Fitting a minibinder to an archaeal RelE/ParE family toxin

The site on this type II toxin-antitoxin system toxin posed a problem of mixed chemistry. A loop offered nonpolar side chains and backbone hydrogen-bonding groups, while lysines and arginines crowded around it. A binder had to cover the greasy parts without leaving the polar ones short of partners. All structures and binding outcomes described here came from computational prediction, not laboratory measurement.

Target sequence: MNAEKTKQKLIEIFGDQIKFNKEFDKIFENLKKNMQSEFILWCTRCYENKELGSVPPKKEFRHLYVFFRKIGSGIRVVLIKEQNSHFISLILNNHKAYDDERIKLGYKKSSYYGS

Starting binder, a helical protein of 82 residues: QLKYLQDYSKEEIAEIKSQLLSFLKENQKEKLSKDQKENIVENVNAYLPYVDTDKLLRELQKASAKEILKIVEEYFKEAESQ

Structure prediction before any mutation:
Amino acid sequence: MNAEKTKQKLIEIFGDQIKFNKEFDKIFENLKKNMQSEFILWCTRCYENKELGSVPPKKEFRHLYVFFRKIGSGIRVVLIKEQNSHFISLILNNHKAYDDERIKLGYKKSSYYGS
Amino acid sequence: QLKYLQDYSKEEIAEIKSQLLSFLKENQKEKLSKDQKENIVENVNAYLPYVDTDKLLRELQKASAKEILKIVEEYFKEAESQ
């Protein structure tokens, strides 16, 4: 599935205020088909409240609710909504950019913090 | 006894608790993945920073989703009784 059609589908799910990162198209189109399907399924599950997010630790971002996912070995997903409101950001990127986003929001680097 | 982390407001704590418990209540019949269990520990730790997260994760790895709800409810109940 190409990135444009996928983003249209995701806008239908999350609403038209959602923004995608610059790297989204390239990274999504380079995913194998089963990983594209895993990604879309996970997004749908987040919308349906079947995935658990968290409130960012950093005080200035505590009005947000954030979901994180690993896709394959090197691709990471960050999905952000305003609490009790609309989804605002979907980031599909490599693990370095993902860690940078986690740090910006006040999380520890990766889930590998062990506990 | 456990205490809340000090720079969360009561409203922020209530929202974190509400979201986590709602997720667990709605998903009692699901089989939770390792990643989902790690996310649960992270949510509890955000609320209860003195929690032994390694111990909690080991407890959750052995537990069903229904049991996980009860475990998490007990952590919140203990923290709220002073």

In the starting model, the binder's Leu20, Phe23, Ile40 and Asn43 gathered around target Leu52, and its Ile16 lay against target Val55. Binder Asp7 and Glu12 formed salt bridges with target Arg62, as binder Glu42 did with target Arg102. This design was the first running best.

With Q36D in place, the binder was predicted to underperform the running best. Gln36, in the binder's third helix, had hydrogen bonded to target Glu51. Aspartate put a negative charge beside that glutamate, probably trading attraction for repulsion. The salt bridge from binder Asp7 to target Arg62 also disappeared.

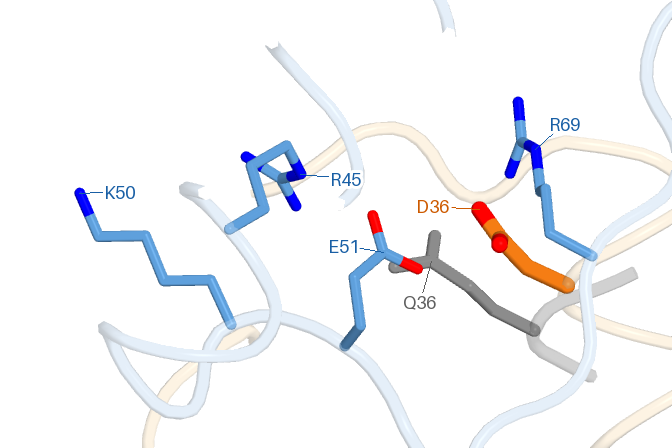
Q36D near target Lys50, Glu51 and Arg69, with the old side chain gray, the new one orange and target residues blue. Here and below, any dashes link polar atoms that lie close in one sampled model; the text goes by what most predictions agree on, which may be fewer bonds.

With Y8H and E42Q, the modelled binder held the target less firmly. Tyr8, in a binder loop, had rested against target Arg62, which histidine only grazed. Gln42, in the third helix, gave up the salt bridge to target Arg102 for contacts with Ser54, Pro57, Tyr107 and the Val55 backbone. The pose shifted, and binder Asp7 and Glu12 lost their salt bridges to Arg62. Weaker charge pairing was a plausible cause, but neither swap could be blamed alone.

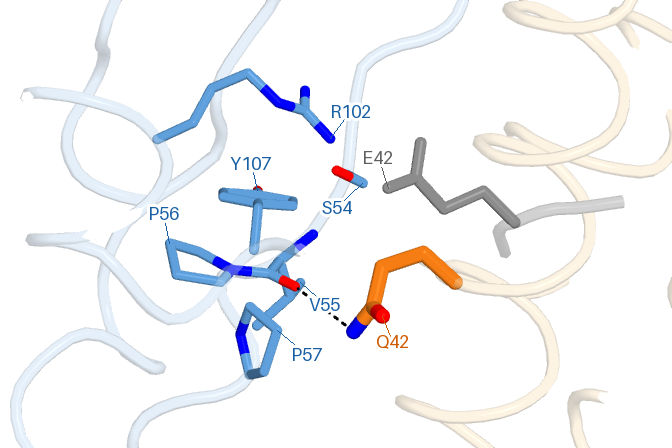
E42Q among target Ser54, Val55, Pro57, Arg102 and Tyr107.

For F23L with L57R, the prediction was a large reduction in binding. Phe23, in the binder's second helix, had covered target Lys50, Glu51 and Leu52, whereas Leu57, in the fourth, had no consistent target contact. The variant could not be placed reliably on the target, and the effects of the two swaps could not be separated.

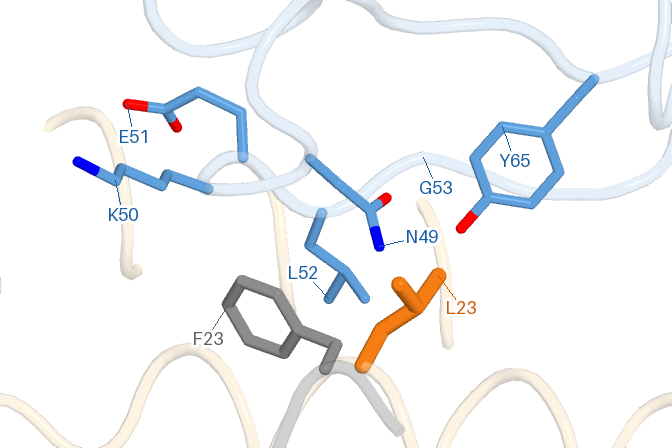
F23L beside target Lys50, Glu51, Leu52 and Tyr65.

With F23Y in place, the binder appeared in the model to roughly match the running best, which was retained. Tyrosine stayed against target Glu51 and Leu52, though not Lys50, and binder Glu38 and Leu57 reached target Tyr113. Keeping the ring seemed to preserve what mattered.

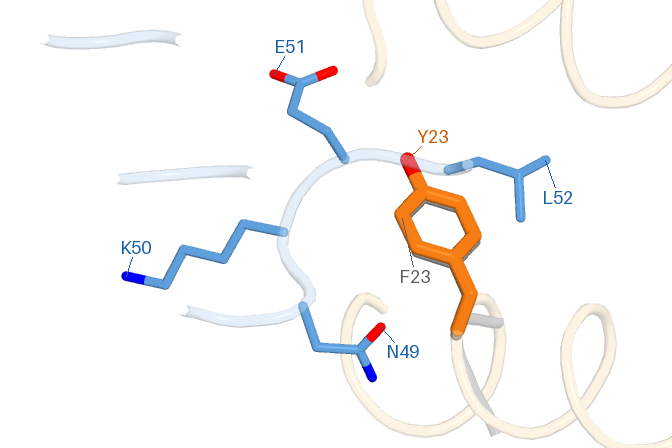
F23Y beside target Asn49, Lys50, Glu51 and Leu52.

With Y8L and Q36G, the predicted hold on the target was far weaker, and no dependable bound arrangement emerged. The swaps removed both the ring that met target Arg62 and the amide that bonded to target Glu51. Glycine may also have loosened the third helix, though the share of each swap was unknown.

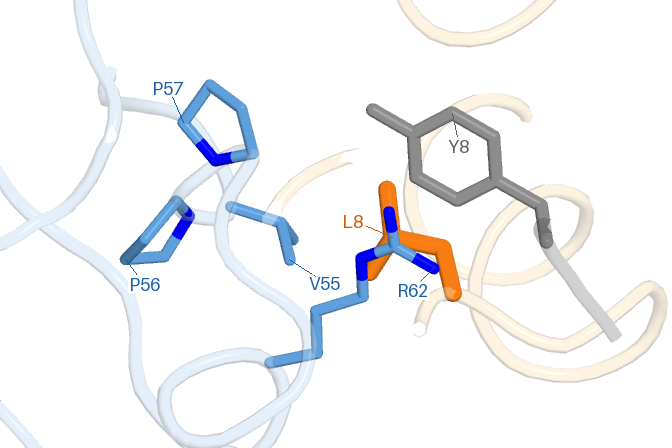
Y8L, overlaid on the earlier design's pose, near target Val55, Pro56, Pro57 and Arg62.

For F23L alone, the predicted call was a severe loss of binding, again without a trustworthy pose. This swap was therefore damaging even without L57R. Since tyrosine had been tolerated, the surface from target Lys50 to Leu52 apparently needed a broad, flat ring, which branched leucine could not supply.

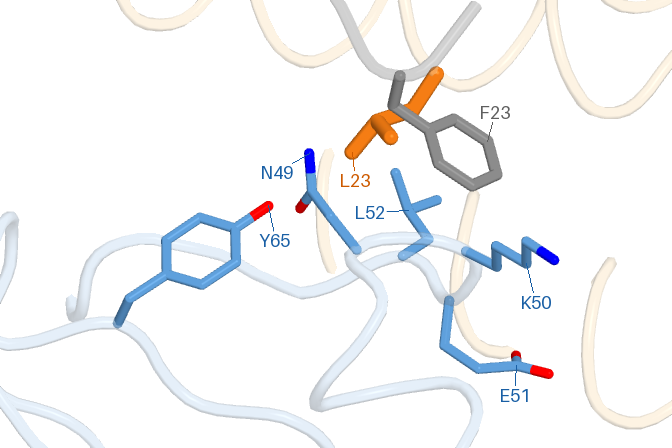
F23L near target Asn49, Lys50, Glu51, Leu52 and Tyr65.

With L20K and T53Q in place, the binder was predicted to fall far short of the running best and had no well-defined position on the target. Leu20, in the second helix, had leaned on target Leu52, while Thr53, in the fourth, made no lasting contact. Placing a charge in a hydrophobic cluster was the likelier fault, but it was not tested alone.

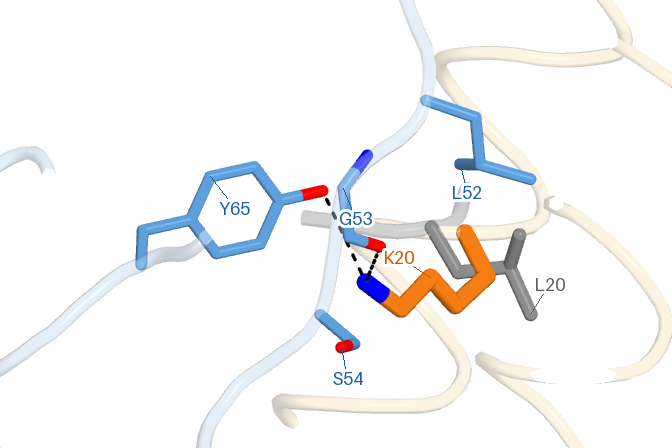
L20K near target Leu52, Gly53, Ser54 and Tyr65.

With I13K, the binder was predicted to hold the target more firmly, and this variant became the running best. Neither residue at this second-helix position touched the target consistently. However, binder Tyr8 now met target Val55 and hydrogen bonded to its backbone, suggesting that the swap indirectly helped the neighboring binder loop settle.

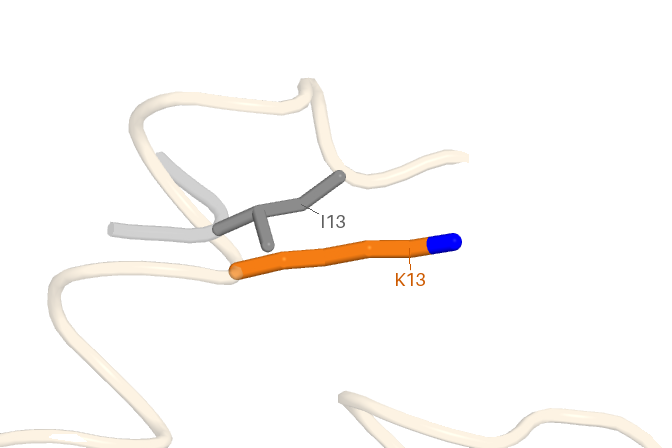
I13K, with no target residue close enough to be drawn.

For E42Y, the computed effect was reduced binding. In the new running best, binder Glu42 had touched and hydrogen bonded to target Tyr113. Tyrosine instead met target Pro57 and Tyr107 and bonded to the Lys108 backbone. The pose moved, breaking the bond from binder Tyr8 to Val55 and the salt bridge from binder Glu12 to Arg62. The local gains apparently did not repay those losses.

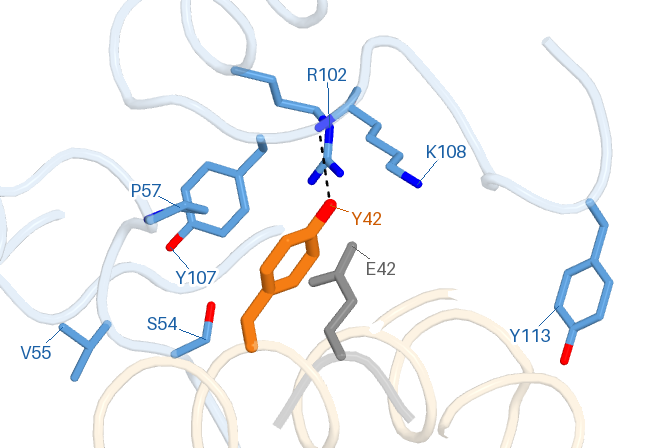
E42Y among target Pro57, Arg102, Tyr107, Lys108 and Tyr113.

With I16P in place, the modelled binder badly underperformed the running best and found no reliable binding position. Ile16 had supplied a nonpolar partner for target Val55. Proline lacks the backbone NH that a helix needs, so it probably distorted the second helix as well as disturbing that contact.

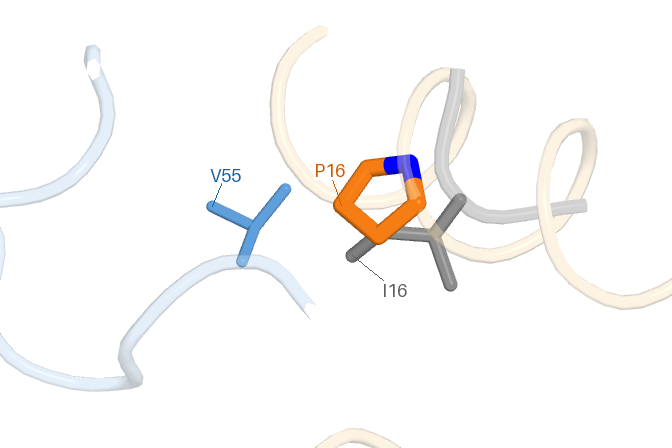
I16P beside target Val55.

With L5Y, the predicted grip on the target was firmer, and the swap joined I13K in the running best. Neither leucine nor tyrosine at this first-helix position made a persistent target contact at this stage, so the contacts left the gain unexplained.

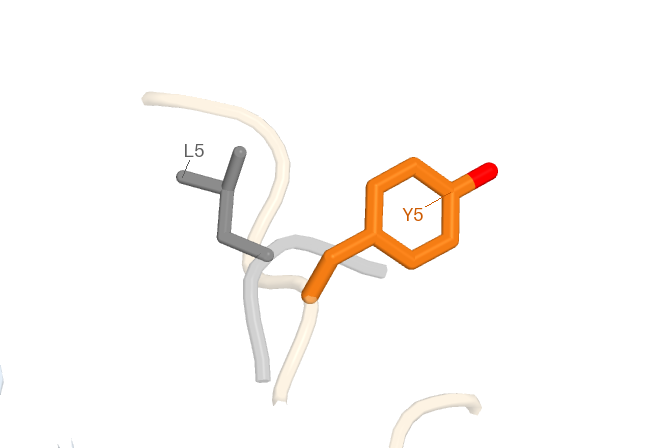
L5Y, with no target residue near enough to be shown.

For N45Q with L69F, the prediction was enhanced binding, and both swaps were carried forward. Gln45, in the third helix, only brushed target Lys108, as asparagine had. Position 69, in the fifth helix, had no regular target contact before or after. The contacts offered no explanation, and neither swap could take sole credit.

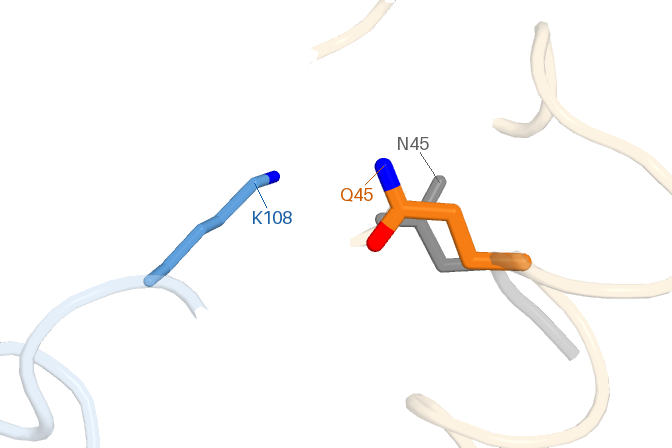
N45Q beside target Lys108.

With I40M in place, the binder was computed to trail the running best. Ile40, in the third helix, now only skimmed target Leu52, and methionine made fuller contact. Yet the pose shifted, binder Tyr4 lost its contacts with target Pro57, Lys58 and Arg62, and binder Asp35 approached the similarly charged target Glu38. Closer local packing seemed to cost the wider fit.

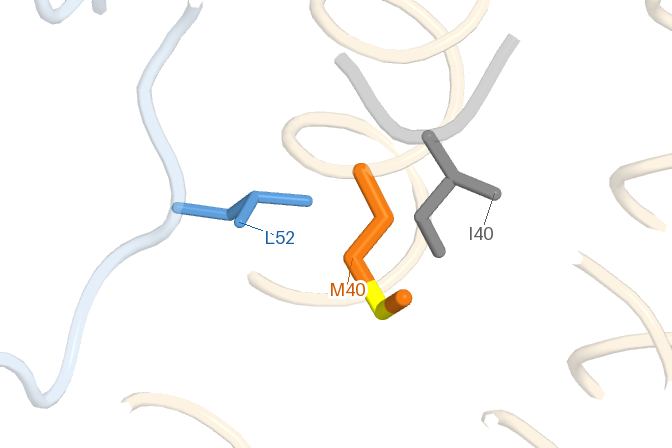
I40M beside target Leu52.

With E42L, the modelled binder held the target much less firmly. Glu42 had by then come to lie against target Tyr107, whereas leucine found no stable partner. The binder moved, losing contacts from its Tyr4 to Gly106, its Tyr8 to Pro57 and its Asp35 to Arg69. Every variant that neutralized position 42 had shifted, suggesting that the acid helped orient the binder near target Arg102 and Lys108.

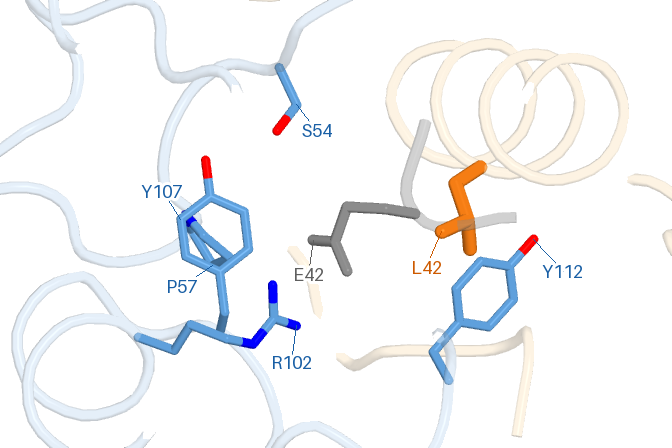
E42L near target Pro57, Arg102, Tyr107 and Tyr112.

For Y4F, the predicted call was little change in binding, and the swap was not kept. Like tyrosine, phenylalanine at this first-helix position lay against target Pro57, Lys58 and Gly106 and hydrogen bonded to Arg62 through its own backbone. None of these contacts required the hydroxyl.

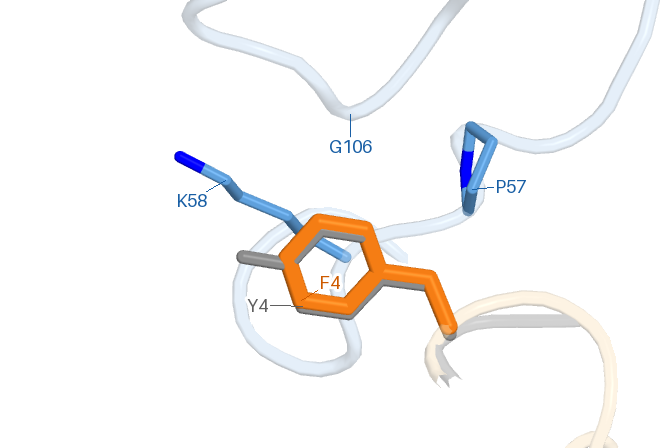
Y4F beside target Pro57, Lys58 and Gly106.

With Y8F in place, the binder was predicted to perform far below the running best. Phenylalanine still touched target Pro57 and Arg62, but lost tyrosine's contact with Val55 and its hydrogen bonds to the Val55 and Pro56 backbone. Binder Asp35 also slipped from target Arg69 and Lys70, and new polar contacts elsewhere did not compensate. Here the hydroxyl seemed to fasten the two loops together.

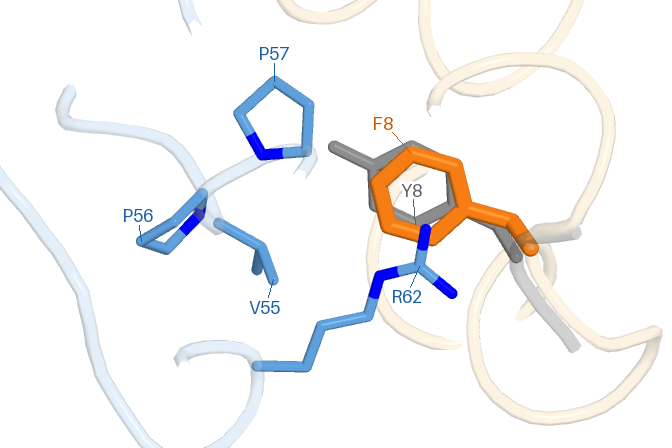
Y8F among target Val55, Pro56, Pro57 and Arg62.

With N39V, the binder was predicted to hold the target about as firmly, leaving the running best unchanged. Asn39, in the third helix, had touched target Leu52 and hydrogen bonded to its backbone. Valine gave up that bond but contacted both Leu52 and Gly53. Its compact fit may have offset this loss, along with the separation of binder Asp35 from Arg69 and binder Asn43 from Leu52.

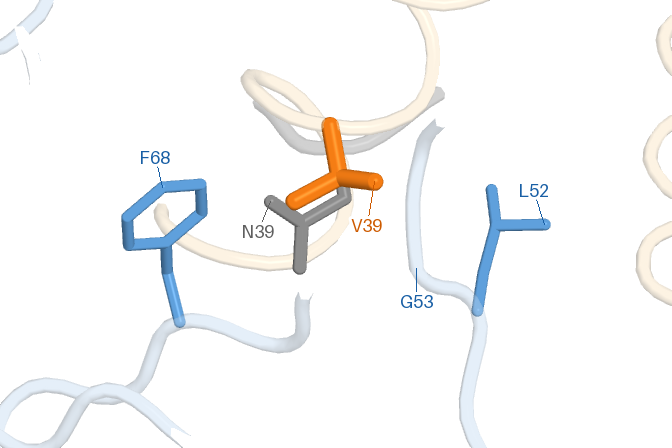
N39V near target Leu52, Gly53 and Phe68.

For N39L, the predicted result was weaker binding. Leucine incurred the same losses as valine and touched target Leu52 without gaining Gly53. A new salt bridge from binder Asp35 to target Lys70 did not rescue it. The missing hydrogen bond alone could not explain the decline, so leucine's greater size probably mattered.

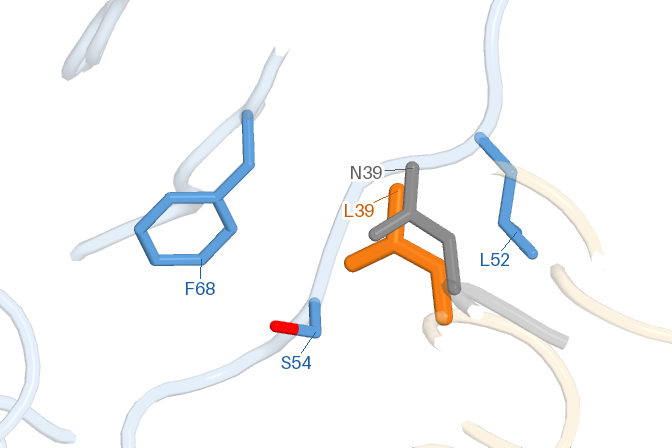
N39L near target Leu52, Ser54 and Phe68.

With I40L in place, the binder appeared in the model to underperform the running best. Like methionine, leucine pressed more fully against target Leu52 than isoleucine had. The contacts did not explain the drop, although isoleucine's shape may have suited this position better.

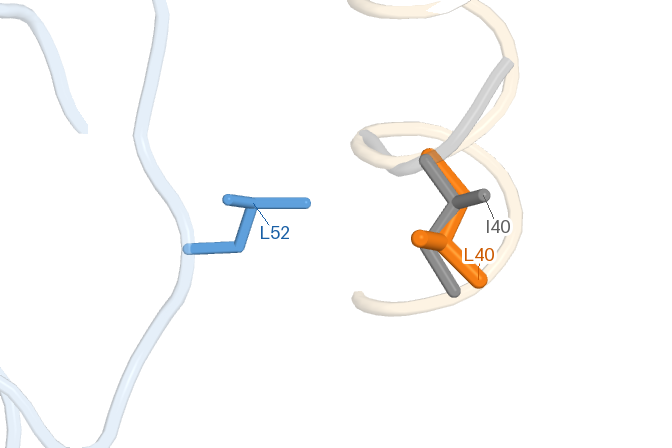
I40L beside target Leu52.

The best design overall carried L5Y, I13K, N45Q and L69F. It was predicted to bind far better than the starting design, with a confidently modelled interface in which binder Tyr5 now touched target Pro57.

Final binder: QLKYYQDYSKEEKAEIKSQLLSFLKENQKEKLSKDQKENIVENVQAYLPYVDTDKLLRELQKASAKEIFKIVEEYFKEAESQ

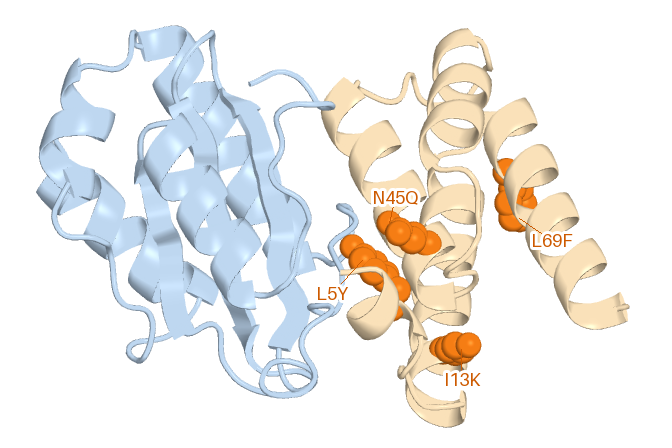
The final complex, with the target pale blue, the binder pale orange and side chains that differ from the start as orange spheres.

The predictions favored a binder that followed the target loop from Lys50 to Arg62. Binder position 23 needed an aromatic ring, position 8 needed tyrosine's hydroxyl for the target backbone, and position 4 accepted either tyrosine or phenylalanine. Binder Ile16 covered target Val55, while isoleucine at 40 and a compact asparagine or valine at 39 suited target Leu52. Neutral Gln36 paired with target Glu51, and glutamate was preferred at 42. Binder Asp7, Glu12, Asp35 and Glu38 met the target's positive charges at Arg62, Arg69 and Lys70.

The predictions argued against an acid facing target Glu51, proline in the second helix, leucine at binder positions 23, 39, 40 or 42 and, less certainly, a charge at 20. They favored preserving the central contacts and refining the margins, since all the retained swaps lay at positions that had scarcely touched the target.